# Replacements in a minibinder against the Anaerosolibacter UPF0102 protein

The starting design was a helical minibinder of 69 residues, with its first two helices set against a helix and the adjoining strand of its target, the UPF0102 protein HNQ80_003915 from Anaerosolibacter. All structures and outcomes here were computed, and none was checked by experiment.

Target sequence: MKGYNREIGIQGENAAIRYLVNQGYVVIERNYRSRYGEIDIIAKDNNMIVFVEVKTRSNLAYGRPAEAIDYRKTRHLRYTAQQYIQWKGLYDCGCRFDAIEVVIGSLNTRSKINHIRNIIE

Starting binder: MESEEERFERNLYRQYERYSKSDSEGREEFLKSLQLFIESFLSDDEYRDLAEELAGQFELFKEAFLKDQ

In silico complex, binder last:
């Protein structure tokens, strides 16, 4: 079961990358890791650095609400993002954290994208 | 409806115009973004032929793009 869930997660990340590039973002990293945690995608929107979490669901996951931010888990995102900014010298850039929800299509349907901006204030 | 190929080509031209005058770091970021975009198709059997064609076009584009320095 882990191999299947990892494969679905990879499909979701791939769909998110395609979405971001098609929206005009420059995708500069995927699966960035530090000792504080991971960030699924790092992209640029003009001069804004956008740290992206990807959440992948099958189209069978009925009834789930829009993403609620778990503040316990966002601390690792903030530390990991800060470390990336420090290592890349991106001090002149604004930054934000976004989520992209991907619902994987079935029976030849396209994956559906829900891009939620500014999930961490 | 716009196909994935048509969307990629439109986005490629838009991004090329945007980053053609960038410094070397910006050009490298643009190329990495295109590489990641193409790679997003490689793991999906439905898109594999498209991804291989786009990879070939990307190598020609990269060669031309870097020579414009």
């Amino acid at each position: 079961m882990k191999g299947y869930n990892r494969e679905i997660g990879i499909q979701g990340e791939n769909a998110a990358i395609r979405y971001l590039v098609n929206q005009g973002y420059v995708v500069i990293e995927r699966n960035y890791r530090s000792r504080y945690g991971e960030i699924d995608i790092i992209a640029k929107d003009n001069n804004m650095i956008v740290f992206v979490e990807v959440k992948t669901r099958s189209n069978l996951a009925y009834g789930r609400p829009a993403e609620a931010i778990d503040y316990r888990k966002t601390r690792h995102l903030r530390y990991t993002a800060q470390q990336y900014i420090q290592w890349k010298g991106l001090y002149d850039c604004g930054c934000r954290f976004d989520a992209i929800e991907v619902v994987i299509g079935s029976l030849n349907t396209r994956s559906k994208i829900n891009h939620i901006r500014n999930i961490i204030e | 409806m716009e196909s994935e190929e048509e969307r990629f080509e439109r986005n490629l031209y838009r991004q090329y115009e945007r980053y053609s005058k960038s410094d070397s770091e910006g050009r490298e970021e643009f190329l990495k973004s295109l590489q990641l975009f193409i790679e997003s198709f490689l793991s999906d059997d439905e898109y594999r032929d498209l991804a291989e064609e786009l990879a070939g076009q990307f190598e020609l584009f990269k060669e031309a793009f870097l020579k414009d320095q």

On binder helix 2, Glu29, Lys32, Ser33 and Leu36 followed the target strand from Val26 to Arg30, while binder Phe37, Ser40, Phe41 and Ser43 met the target helix from Asn14 to Val21. Binder helix 1 covered target Asn22, Gly24 and Val26. Each candidate was made from the best binder so far, which I call the template.

## p.Glu4Leu, p.Tyr19Met and p.Ser33Leu

Per the model, these replacements probably lowered affinity sharply. Binder Tyr19 and Ser33 had rested on target Val26, with the serine also hydrogen bonding to the target Val27 backbone, while binder Glu4 only grazed target Asn22. The candidate could not be placed reliably. Leucine at 33 may have crowded the strand, but its effect was not isolated.

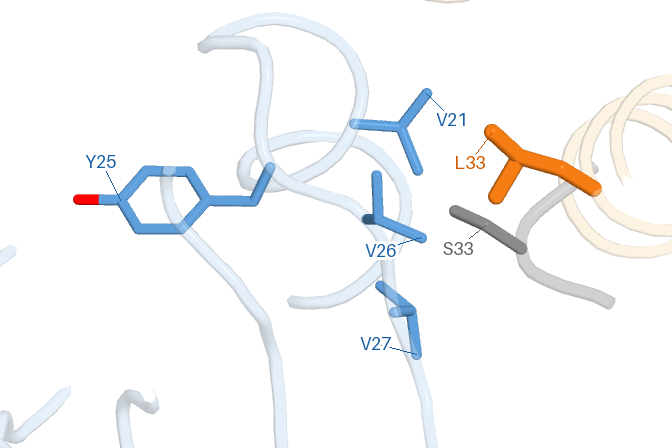
Binder p.Ser33Leu is shown with the old side chain gray, the new one orange, and target Val21, Tyr25, Val26 and Val27 blue. Here and below, any dashes link polar atoms that lie close in one sampled model; the text follows the consensus of the predictions, so the two can differ.

## p.Ser40Asp and p.Phe41Trp

I'd call this pair a heavy loser for predicted binding. Binder Ser40 had sat against target Asn14 and Ile17, and binder Phe41 against target Arg18. No dependable pose emerged, so a partly buried charge and an oversized ring were only possible explanations.

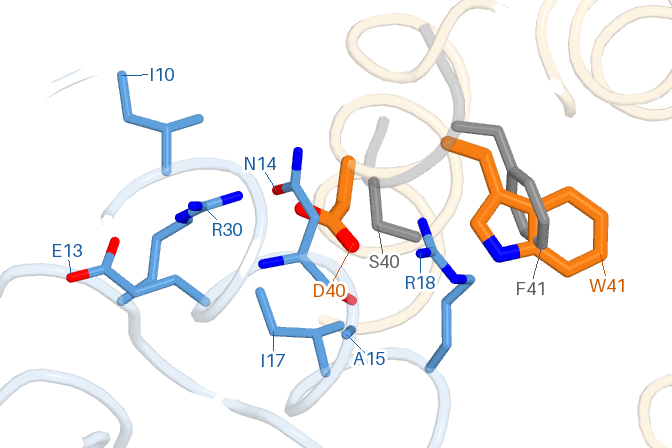
Binder p.Ser40Asp and p.Phe41Trp are overlaid on the earlier pose near target Asn14, Ile17 and Arg18.

## p.Leu36Phe and p.Ser40Tyr

Against the target, this candidate performed far worse than the template in the prediction. Binder Leu36 had lain against target Val27 and Arg30, but the new binding position was uncertain. I suspect tyrosine was too large for the serine's place beside the target helix.

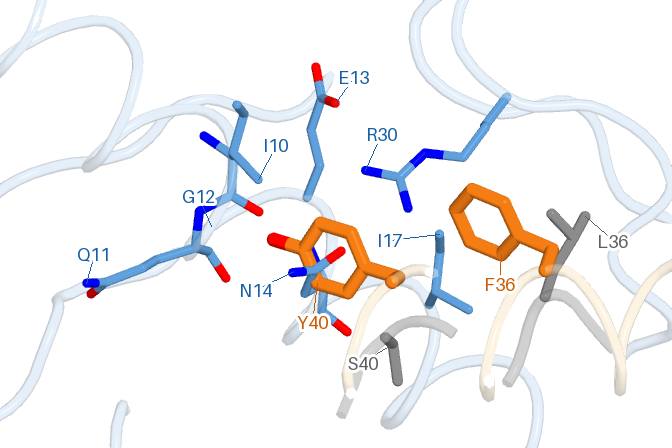
Binder p.Leu36Phe and p.Ser40Tyr are overlaid on the earlier pose near target Asn14, Ile17 and Arg30.

## p.Ser33His and p.Leu36Phe

The model suggested that this pair greatly reduced affinity. Both replacements put rings where smaller side chains had touched target Val27, and no trustworthy pose resulted. Crowding at binder position 33 was again plausible, though unproven.

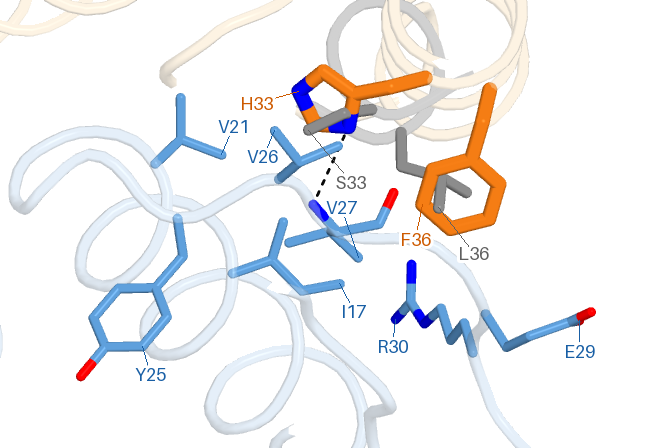
Binder p.Ser33His and p.Leu36Phe appear with target Val26, Val27, Glu29 and Arg30.

## p.Phe37Met

I'd call p.Phe37Met neutral for predicted binding. The phenylalanine had covered target Arg18 and Val21, whereas methionine reached target Ile17. Binder Phe8 gained contact with target Arg18 and Asn22, but binder Lys32 lost its polar links to the strand. These shifts may have cancelled out, and the starting design remained the template.

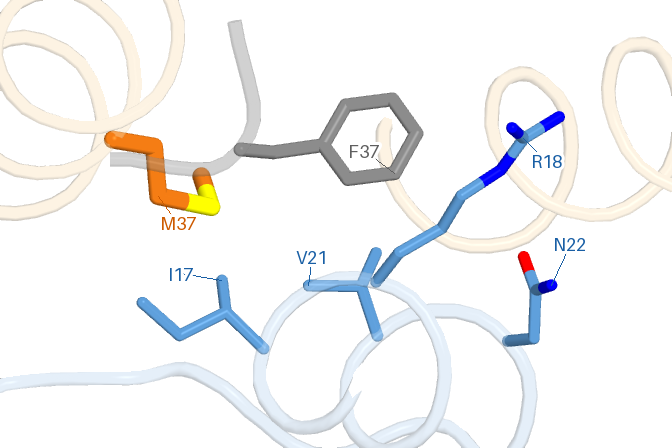
Binder p.Phe37Met appears with target Ile17, Arg18, Val21 and Asn22.

## p.Leu34Val, p.Phe37Leu and p.Phe41Met

This candidate was predicted to bind better than the template, and took its place. Binder Leu37 still touched target Arg18 and Val21, binder Met41 still met that arginine, and position 34 had no steady target contact before or after. Binder Phe8 now leaned on target Arg18 and Asn22, and binder Asp44 formed a salt bridge with target Arg18. Slimmer aliphatic side chains may have let their neighbours settle around the arginine, but no single replacement could be credited.

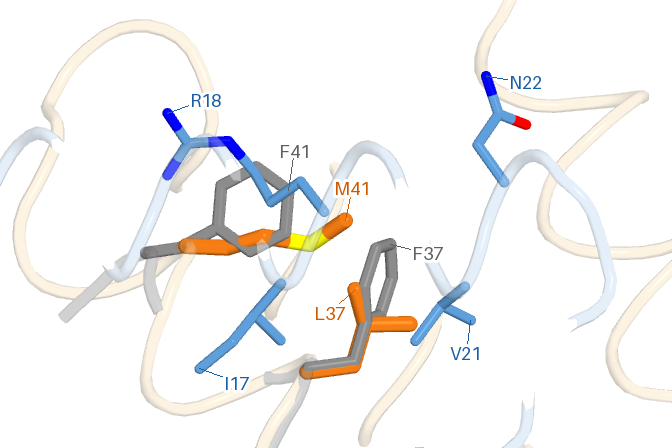
Binder p.Phe37Leu and p.Phe41Met appear with target Ile17, Arg18, Val21 and Asn22.

## p.Arg18Phe and p.Glu29Lys

Per the model, this pair probably cut affinity severely. Binder Arg18 had only brushed target Asn46, but binder Glu29 had contacted target Ile28 and formed a salt bridge with target Lys44. Repulsion between lysines was a reasonable guess, with no reliable pose to support it.

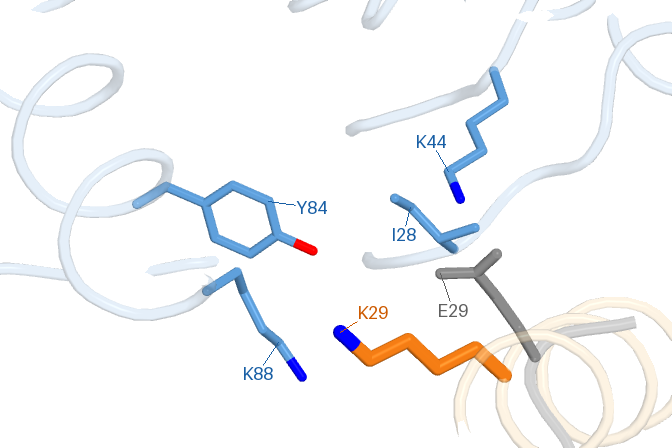
Binder p.Glu29Lys is overlaid on the earlier pose near target Ile28, Lys44, Tyr84 and Lys88.

## p.Gln15Met, p.Phe30Tyr and p.Ser40Ala

I'd call this trio a big loser for modelled binding. Binder Gln15 had hydrogen bonded to the backbone of target Gly24 and Tyr25 and rested on target Val26, which methionine merely grazed. Binder Ala40 kept the serine's contacts, and position 30 still made no steady contact. Losing the glutamine's amide seemed the likeliest cause.

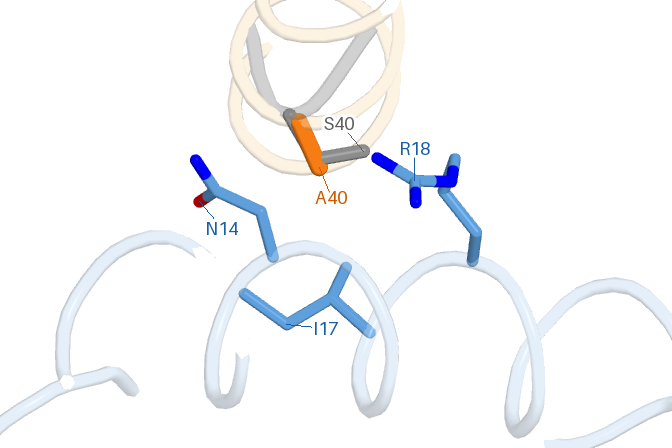
Binder p.Ser40Ala appears with target Asn14, Ile17 and Arg18.

## p.Ser40Ala

Alone, p.Ser40Ala performed better than the template in the prediction and was carried forward. Alanine stayed against target Asn14 and Ile17 and kept the hydrogen bond from its own backbone to target Arg18. Elsewhere, binder Asn11 gained contact with target Val21 and Gly24, while binder Ser33 lost its strand contacts. A methyl group probably suited this snug, partly hydrophobic spot better than a hydroxyl did. The result also pointed to the other replacements as the previous candidate's problem.

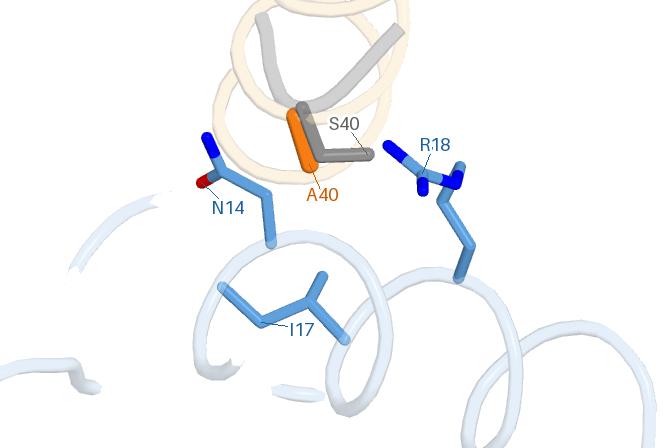
Binder p.Ser40Ala is shown beside target Asn14, Ile17 and Arg18.

## p.Gln15Phe

According to the model, p.Gln15Phe probably weakened binding greatly. The glutamine had bonded to the target Gly24 backbone and touched target Val26, whereas the ring lay on target Val21, and other helix 1 contacts rearranged. Phenylalanine's side chain cannot make that hydrogen bond, which supported the idea that this loop needed a polar partner.

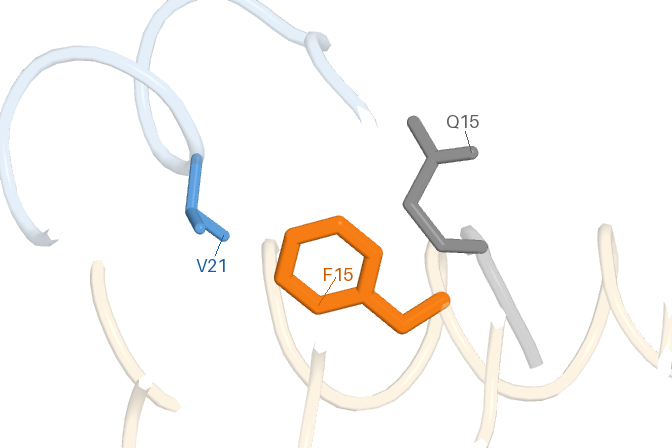
Binder p.Gln15Phe appears with target Val21, with the old binder laid onto the new pose.

## p.Glu4Arg and p.Arg7Thr

I'd call this pair a loser for predicted binding. In this template, binder Glu4 formed a salt bridge with target Arg110, so arginine brought like charges together. Binder Thr7 kept the contact with target Asn22, leaving the charge reversal as the more likely cause.

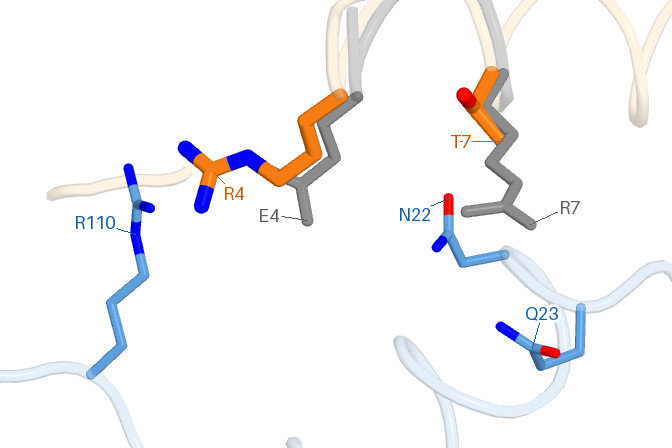
Binder p.Glu4Arg and p.Arg7Thr appear with target Asn22, Gln23 and Arg110.

## p.Lys32Arg

The p.Lys32Arg candidate was computed to be on par with the template, which was retained. The lysine had bonded to the target Ile28 backbone and paired with target Glu29, while arginine only skimmed that isoleucine. The contacts did not explain why this cost so little.

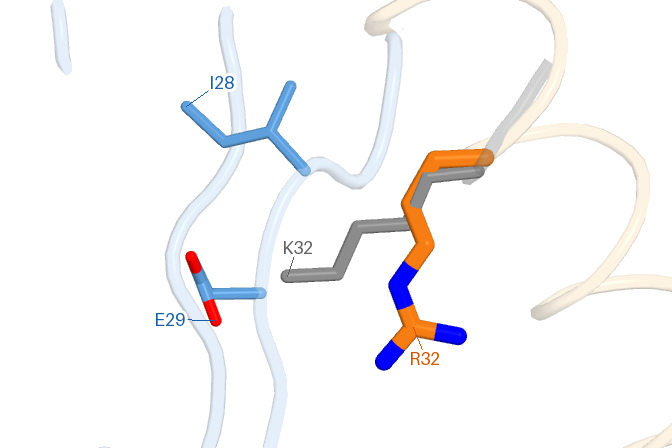
Binder p.Lys32Arg appears with target Ile28 and Glu29.

## p.Asn11Val and p.Leu36Tyr

Per the model, this pair probably boosted affinity, and both replacements entered the template. Binder Val11 gave up hydrogen bonds to the backbone of target Val21 and Asn22, while binder Tyr36 kept leucine's contacts with target Val27, Glu29 and Arg30. Binder Gln15 and Ser33 regained bonds to the backbone of target Tyr25 and Val27, respectively. The broad ring with its polar tip may have suited this partly charged strand, although neither replacement was tested alone.

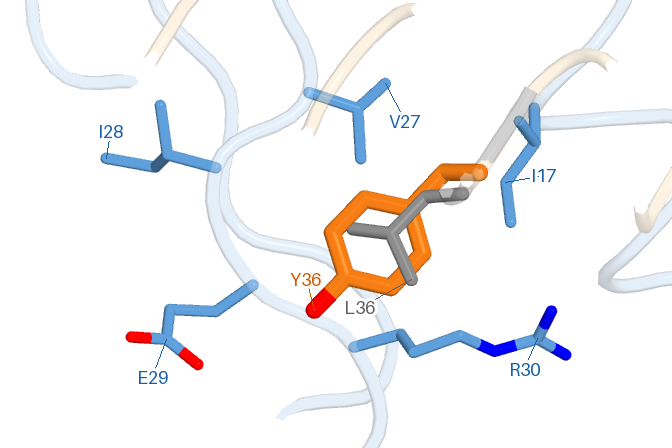
Binder p.Leu36Tyr appears with target Val27, Glu29 and Arg30.

## p.Phe8Tyr

I'd call p.Phe8Tyr neutral for modelled binding, and it was not kept. Phenylalanine had lain across target Arg18, Val21 and Asn22. Tyrosine kept the asparagine contact and bonded to the arginine's backbone, apparently an even trade of packing for a hydrogen bond.

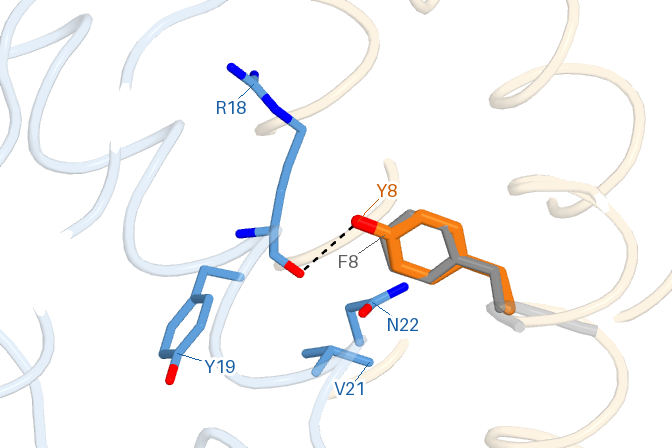
Binder p.Phe8Tyr appears with target Arg18, Tyr19, Val21 and Asn22.

## p.Glu4Gln, p.Lys32Leu and p.Tyr47Glu

In the prediction, this candidate performed far worse than the template. Binder Gln4 lost the salt bridge to target Arg110, and binder Leu32 exchanged polar links to the strand for packing against target Ile28. Binder Tyr47 had touched target Arg18 and Arg110, hydrogen bonding to the latter, while glutamate paired only with the former. Letting go of target Arg110 may have outweighed that new salt bridge.

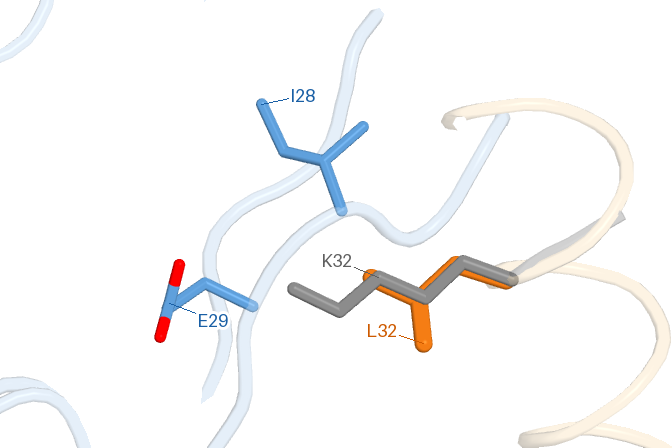
Binder p.Lys32Leu appears with target Ile28 and Glu29.

## p.Glu4Asn and p.Lys32Glu

The model indicated a steep drop in affinity for this pair. Binder Asn4 made no steady contact, and binder Tyr47 lost its hydrogen bond to target Arg110. Binder Glu32 only brushed the strand, perhaps repelled by target Glu29, the lysine's former partner. Either replacement could have been responsible.

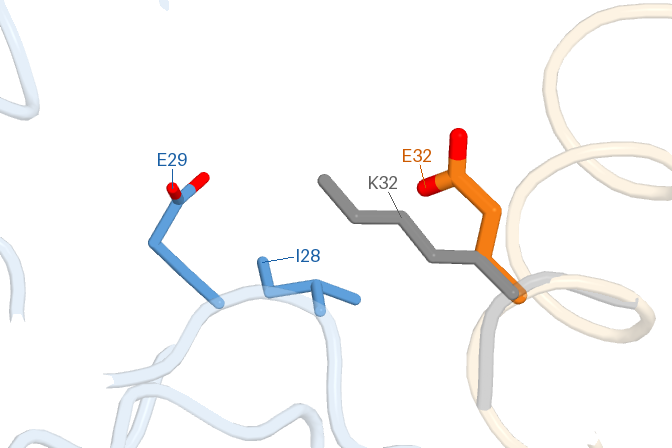
Binder p.Lys32Glu appears with target Ile28 and Glu29.

## The final design and what the target wants

The best design carried p.Asn11Val, p.Leu34Val, p.Leu36Tyr, p.Phe37Leu, p.Ser40Ala and p.Phe41Met. It was predicted to bind far better than the start, with a confidently modelled interface.

Final binder: MESEEERFERVLYRQYERYSKSDSEGREEFLKSVQYLIEAMLSDDEYRDLAEELAGQFELFKEAFLKDQ

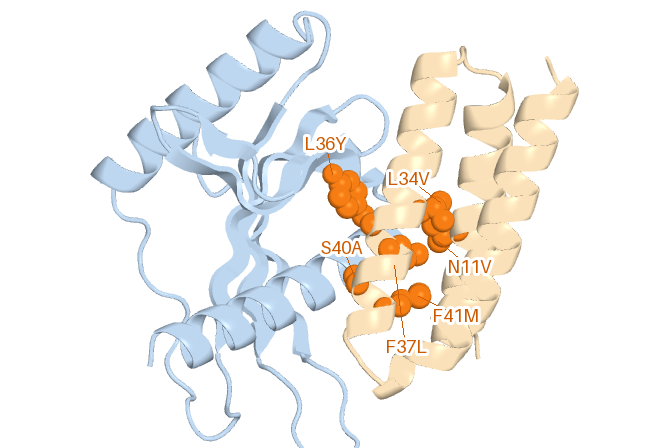
The final complex is shown with the target pale blue, the binder pale orange and the side chains that differ from the start as orange spheres.

Against the target helix, the predictions favored a small alanine at binder position 40 and, as part of a joint change, aliphatic side chains at 37 and 41. Phenylalanine and tyrosine served about equally at 8. Along the target loop and strand, they favored the hydrogen bonding of binder Gln15 and Ser33, with tyrosine at 36 when accompanied by valine at 11.

They also favored matched charges: binder Glu4 and Glu46 with target Arg110, binder Asp44 with target Arg18, binder Glu29 with target Lys44, and a positive residue at binder 32 near target Glu29. Binder Tyr47 spanned those two target arginines.

The clearest thing to avoid was a hydrophobic replacement for binder Gln15. Larger side chains at binder 33 or 40, loss of the acid at 4, and reversed charges at 29 or 32 also looked unfavorable, though each was seen only alongside other replacements.